Side-chain replacements in a minibinder against a head decoration protein

The starting design was a helical minibinder of 68 residues that laid its second and third helices across the beta strands of a head decoration protein of bacterial origin. All structures and outcomes here were computed rather than measured, so real binding may differ.

Target sequence: MDLIAESEMNVTSVIPMEGGSTLVSEGNVGKYGKVFASHNLYSNSSVKNAGNFDGEARALMEDGTAVGASLQGVWKRDGAKITINSLDDASNGDQNYAVIEVDMIEMKSKVKVYAI

Starting binder sequence: HRPLTGEERAAAARKAELREEARELARQTRSRKMREILQILIKGGAKAKLDFVERLVARLRERVEEEQ

This is the structural model for those sequences.
Amino acid sequence: MDLIAESEMNVTSVIPMEGGSTLVSEGNVGKYGKVFASHNLYSNSSVKNAGNFDGEARALMEDGTAVGASLQGVWKRDGAKITINSLDDASNGDQNYAVIEVDMIEMKSKVKVYAI
Amino acid sequence: HRPLTGEERAAAARKAELREEARELARQTRSRKMREILQILIKGGAKAKLDFVERLVARLRERVEEEQ
Repeated sequence: MDLIAESEMNVTSVIPMEGGSTLVSEGNVGKYGKVFASHNLYSNSSVKNAGNFDGEARALMEDGTAVGASLQGVWKRDGAKITINSLDDASNGDQNYAVIEVDMIEMKSKVKVYAI
Repeated sequence: HRPLTGEERAAAARKAELREEARELARQTRSRKMREILQILIKGGAKAKLDFVERLVARLRERVEEEQ
């Protein structure tokens, strides 16, 4: 399973809601160019500081090509650090596994993308 | 508490079948990262689209076969 991108993104908003929070991010992610993403993290009453998420991403590549993706997977939190393990279904047919380490204090994330 | 349509029930049943196949693939694979991916898919919520789950399981099956 090949690592195809390793990038840093900015977390631009955290939206608390009943039952969870949404993280909104943007940044450049390798071949996908400029990416905007949302991750809807759901609280799990049975497991502290962990749960499922779903989300959406939109990529605008340098050649103007747009790619969308549906995201789903799991998250867990240790203090100010959130790990998101994401299965991504992109409109161009790509299927990726993304490992995202979020620093909630710095409002930054480090993203590793693996081609499935 | 609306009853599911026949289409919604069929999609849910098909996703359950695909998750069961994913469990079998997770037992077969020698790859820790592949097992992580399969476990995430198995835990997937009701919002996961059937088409996505079908295509992903098909690709993961190919990857596990390549290990053999």

From binder helix 2, Ile37 and Ile40 covered target Leu87 and Tyr97, Glu36 hydrogen-bonded to that tyrosine, and Lys33 lay against target Met1, Tyr97 and Tyr114. From helix 3, Phe52 rested on target Gln72, Leu87 and Asp89, and Arg55 formed a salt bridge with that aspartate. Binder Leu56, Arg59, Leu60 and Arg63 gathered around Ile116, the last residue of the target chain. Every replacement below was made in the binder and judged against the current lead, the best design up to that point.

The first mutant, I40M with R55Y, ranked far lower than the start. It could not be placed reliably on the target, so its contacts were unknown. Tyrosine cannot replace the charge that paired with target Asp89, and methionine may have fitted poorly over target Leu87.

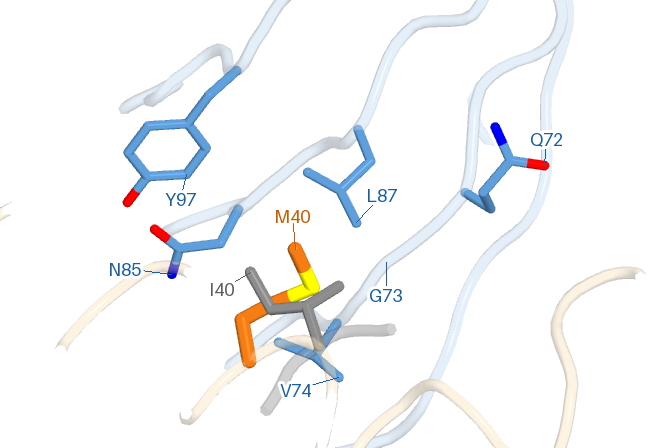
The I40M replacement near target Asn85, Leu87 and Tyr97, with the old side chain gray, the new one orange and target residues blue. Each close-up shows one of several predicted models, with close polar atoms joined by dashes; only those that persist from model to model count as bonds in the text.

I40L with R59P was predicted to weaken binding, and its placement was also uncertain. Proline lacks the backbone NH that a helix uses for hydrogen bonding, so it may have distorted helix 3 where binder Arg59 had met target Gln95 and Ile116.

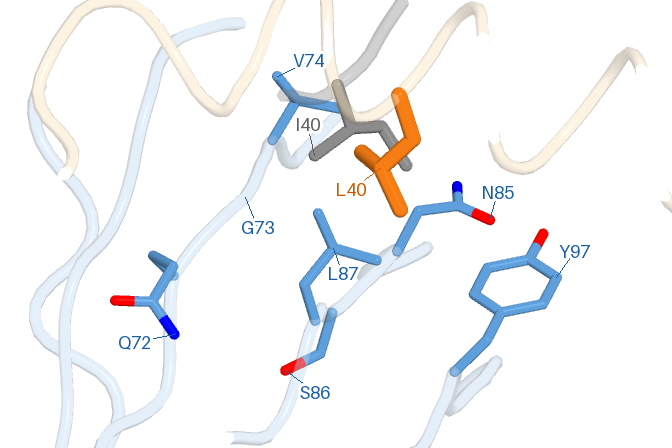
The I40L replacement beside target Gly73, Asn85, Leu87 and Tyr97.

With A48M and K49R, the modelled interaction got stronger. Both sit in the loop between the binding helices, where the old residues had only grazed the target. Binder Met48 now leaned on target Gln72, and binder Arg49 formed a salt bridge with target Asp89. Either could explain the gain, and the pair was carried forward as the current lead.

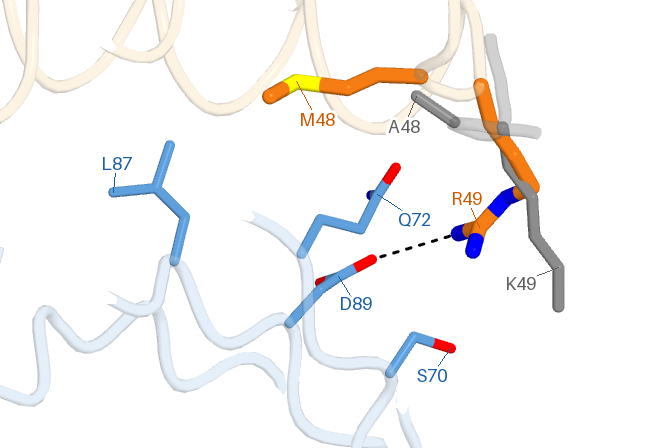
A48M and K49R with target Ser70, Gln72, Leu87 and Asp89.

K33V with R55Y was expected to hurt badly. No dependable bound structure emerged, but valine is probably too short to span target Met1, Tyr97 and Tyr114 as lysine had, and position 55 again lost its charge.

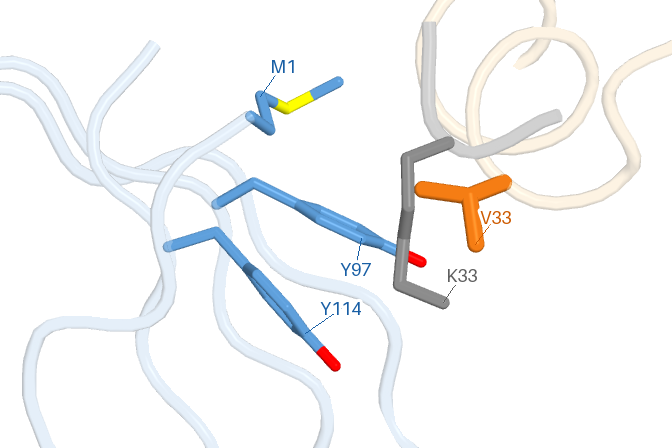
K33V beside target Met1, Tyr97 and Tyr114.

Combining E36F and R55A made the modelled interaction much weaker. Binder Phe36 lay against target Asn85 and Tyr97 but could not keep glutamate's hydrogen bond, while binder Ala55 gave up the bridge to target Asp89. The added nonpolar surface apparently did not repay those polar losses.

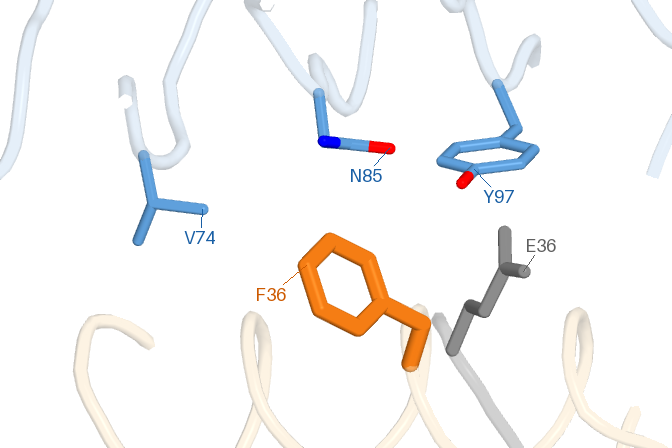
E36F next to target Val74, Asn85 and Tyr97.

R59M alone ranked lower. Methionine made contact with target Gln95 and Ile116, but arginine's hydrogen bond to the Ile116 backbone, present in the current lead, was gone. A positive hydrogen-bond donor probably suits this spot, where the modelled target chain ends in a carboxylate.

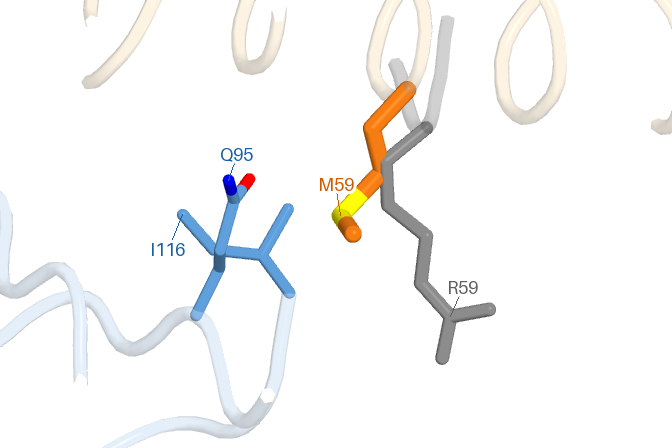
R59M with target Gln95 and Ile116.

K33R with L60F left the ranking essentially unchanged. Binder Arg33 kept lysine's neighbours and added a hydrogen bond to target Tyr114, and binder Phe60 reached target Met1 and Ile116. The extra contacts brought no clear advantage, so neither replacement was kept.

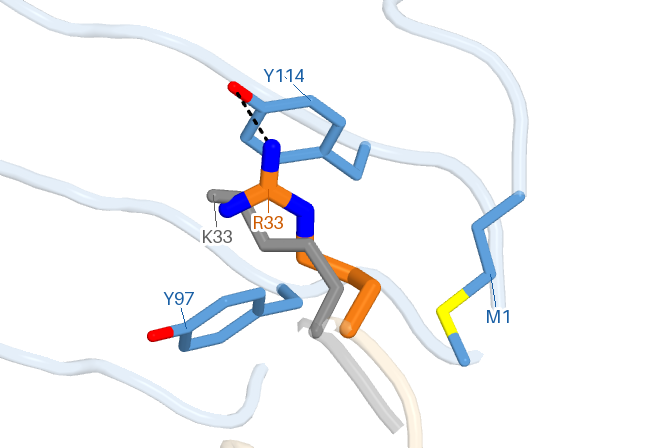
K33R among target Met1, Tyr97 and Tyr114.

The mutant carrying M34V and L56R was expected to reduce affinity. Binder Leu56 had touched target Ile116, and arginine added a salt bridge to target Asp89 and hydrogen bonds to target Gln95 and the Asp88 backbone. Meanwhile, binder Val34 nearly lost target Met1. That loss, or the cost of burying a charge beside target Leu87, may have outweighed the new bonds.

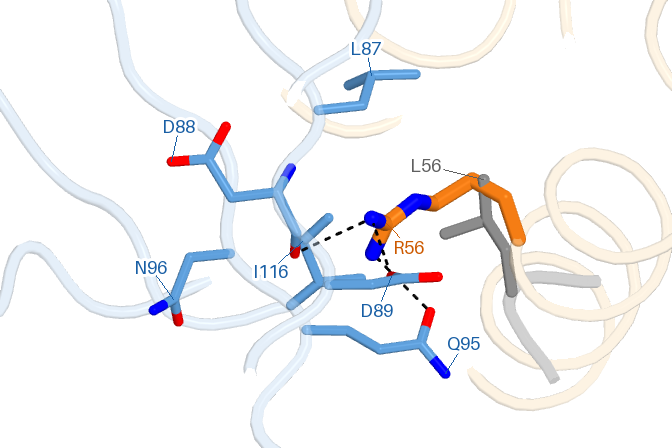
L56R with target Leu87, Asp88, Asp89, Gln95 and Ile116.

E36K with I37D ranked far lower and gave no trustworthy bound arrangement. Binder Ile37 had been nestled among target Met1, Leu87, Tyr97 and Ile116, a nonpolar setting likely to disfavor aspartate. Reversing the charge at binder position 36 may also have disturbed the bond to target Tyr97.

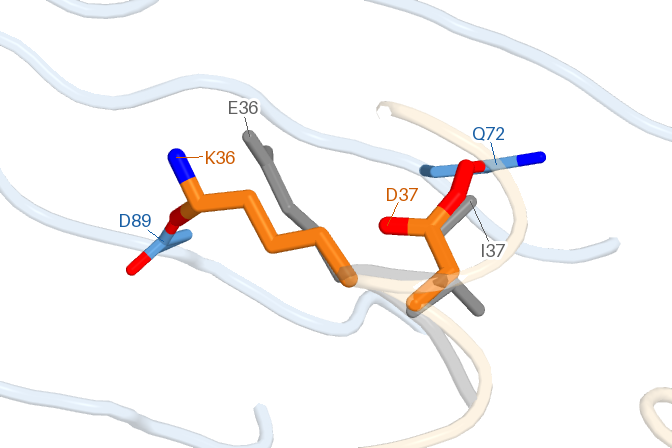
I37D and E36K, with the old binder laid onto the new pose and target Gln72 and Asp89 drawn.

K33Y with R59W was predicted to weaken binding sharply. The placement was too uncertain to read contacts from, but bulky rings had replaced flexible, positive side chains near target Tyr114 and Ile116, so shape or charge could have mattered.

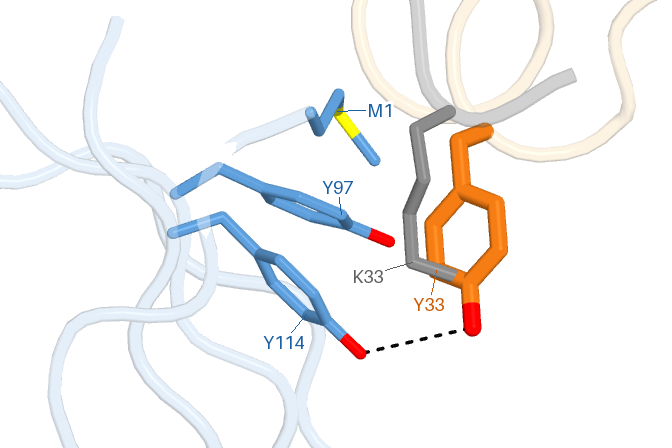
K33Y near target Met1, Tyr97 and Tyr114.

On its own, R59Y was expected to hurt. The tyrosine settled against target Gln95 and lost arginine's packing and backbone hydrogen bond at target Ile116. As with methionine, this suggested that a neutral residue serves the chain end less well.

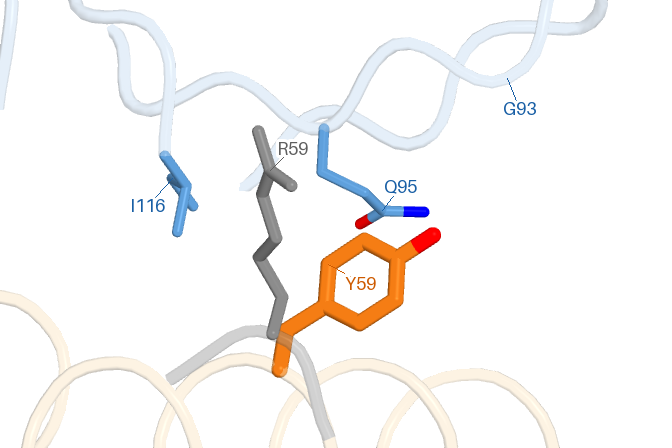
R59Y with target Gly93, Gln95 and Ile116.

F52Y was predicted to strengthen binding and joined the current lead. In helix 3, phenylalanine had touched target Leu87 and Asp89, whereas tyrosine kept only Asp89, so the contacts did not explain the gain. A hydroxyl may suit this partly polar patch, although no hydrogen bond appeared.

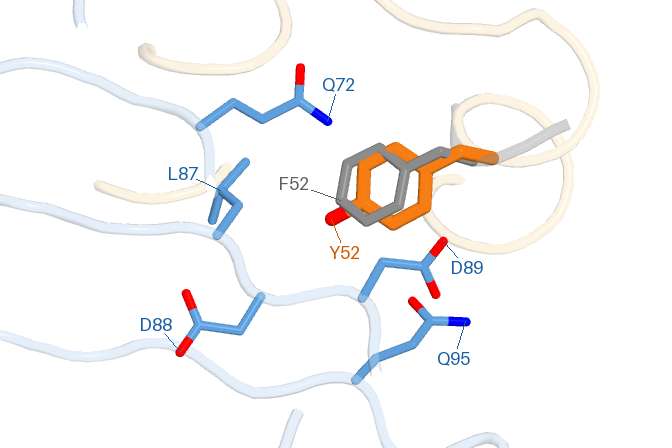
F52Y beside target Gln72, Leu87 and Asp89.

With K33Y and L56M, the modelled interaction became far weaker. Binder Tyr33 still met target Met1 and Tyr114, while binder position 56 shifted from target Ile116 to Leu87 and Gln95, and binder Glu36 lost its packing against target Tyr97. The missing charge or the rearranged packing could have been responsible.

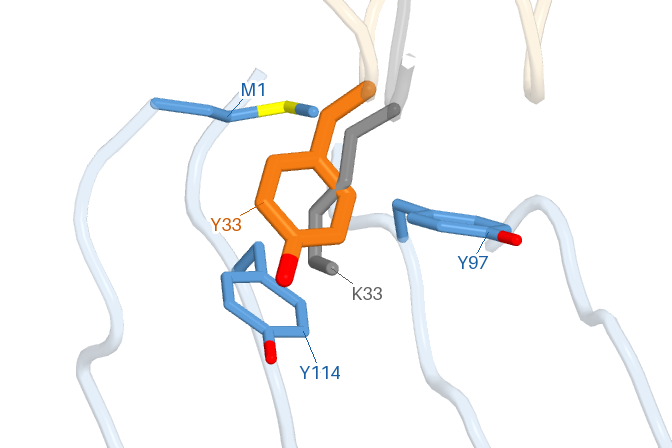
K33Y alongside target Met1, Tyr97 and Tyr114.

I40V with R49K was expected to enhance affinity, and this mutant became the current lead. The smaller valine kept target Asn85 and Leu87 and added Gly73 and Val74, while binder Met48 and Tyr52 also reached target Leu87, which binder Ile37 left. This may reflect closer seating, though valine was never tested alone. Restoring binder Lys49 removed its salt bridge to target Asp89, which was therefore apparently dispensable.

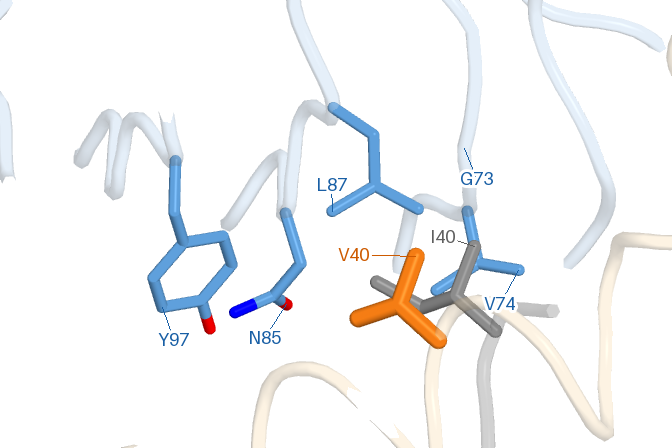
I40V with target Gly73, Val74, Asn85 and Leu87.

R55L with R59Y ranked much lower. This time binder Tyr59 retained the packing and backbone hydrogen bond at target Ile116, while binder Leu55 lost the bridge to target Asp89. That bridge is a likely factor, but R59Y had already ranked lower alone, and both positions lost their charge.

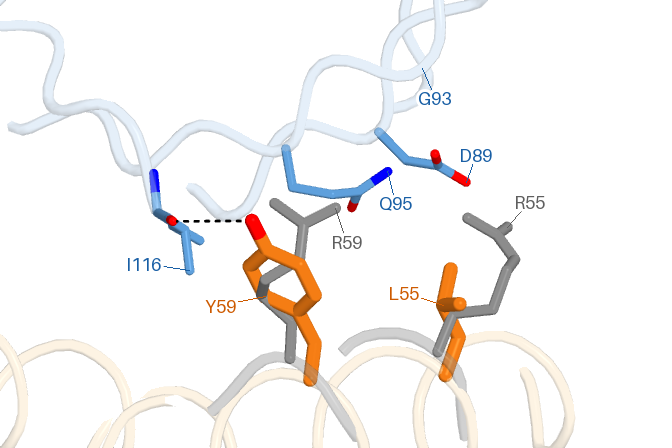
R59Y and R55L with target Asp89, Gln95 and Ile116.

For K33D with Y52L, a large drop in affinity was expected. Binder Asp33 reached only target Met1, leaving Tyr97 and Tyr114, and binder Leu52 lost target Leu87. Both smaller side chains covered less of the target's nonpolar surface, which plausibly contributed.

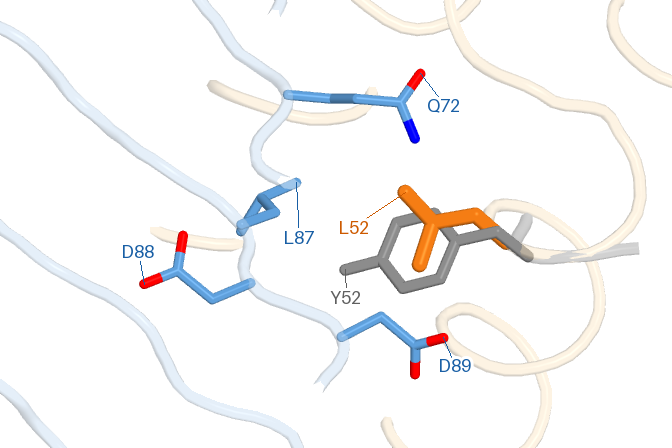
Y52L near target Gln72, Leu87 and Asp89.

Y52S by itself weakened the modelled interaction. Serine only brushed target Gln72 and Asp89 and missed Leu87, all of which tyrosine had covered. A hydroxyl without the ring was apparently not enough.

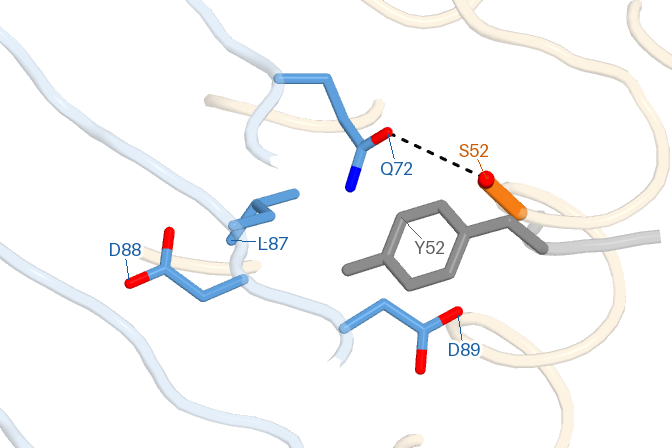
Y52S beside target Gln72, Leu87 and Asp89.

K33R alone ranked about level with the current lead and was not kept. Arginine reproduced lysine's contacts, including the hydrogen bond to target Tyr114, suggesting that either long, positive side chain serves here.

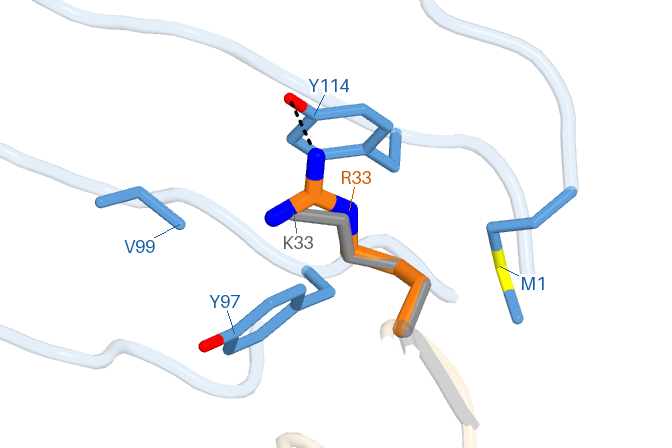
K33R with target Met1, Tyr97, Val99 and Tyr114.

The best design overall carried I40V, A48M and F52Y. It ranked far higher than the start, and its interface was predicted with confidence.

Final binder sequence: HRPLTGEERAAAARKAELREEARELARQTRSRKMREILQVLIKGGAKMKLDYVERLVARLRERVEEEQ

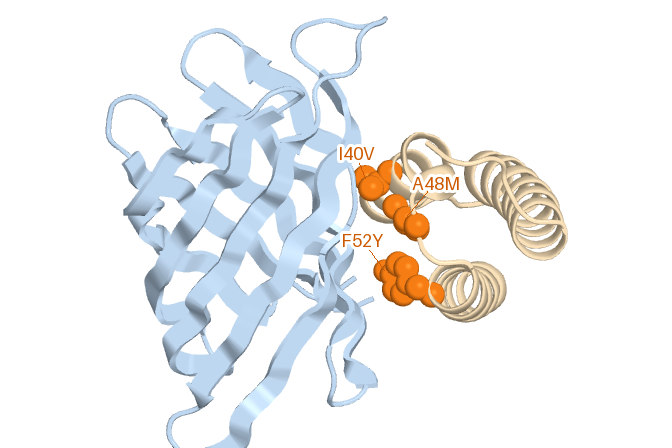
The whole final complex, with the target pale blue, the binder pale orange and the side chains that differ from the start as orange spheres.

For this target, the predictions favor a nonpolar center bordered by long, positive side chains. In the center, they favor binder Ile37 against target Met1, Tyr97 and Ile116, a compact binder Val40 over target Gly73 and Leu87, and binder Met48 and Tyr52 across target Gln72 and Leu87. Of these, only the tyrosine was supported by single replacements. Around the edge, they favor lysine or arginine at binder position 33 along the target's tyrosines, binder Glu36 bonded to target Tyr97, binder Arg55 paired with target Asp89, and binder Arg59 at the backbone of target Ile116.

The predictions argue against neutral residues at binder position 59 and against shrinking position 52. Less directly, since the evidence came from paired replacements, they also disfavor removing the positive charge at binder position 33 or 55, putting a charge at 37 or 56, and placing proline in helix 3. Added contacts alone were a poor guide, as several mutants gained them and still ranked lower.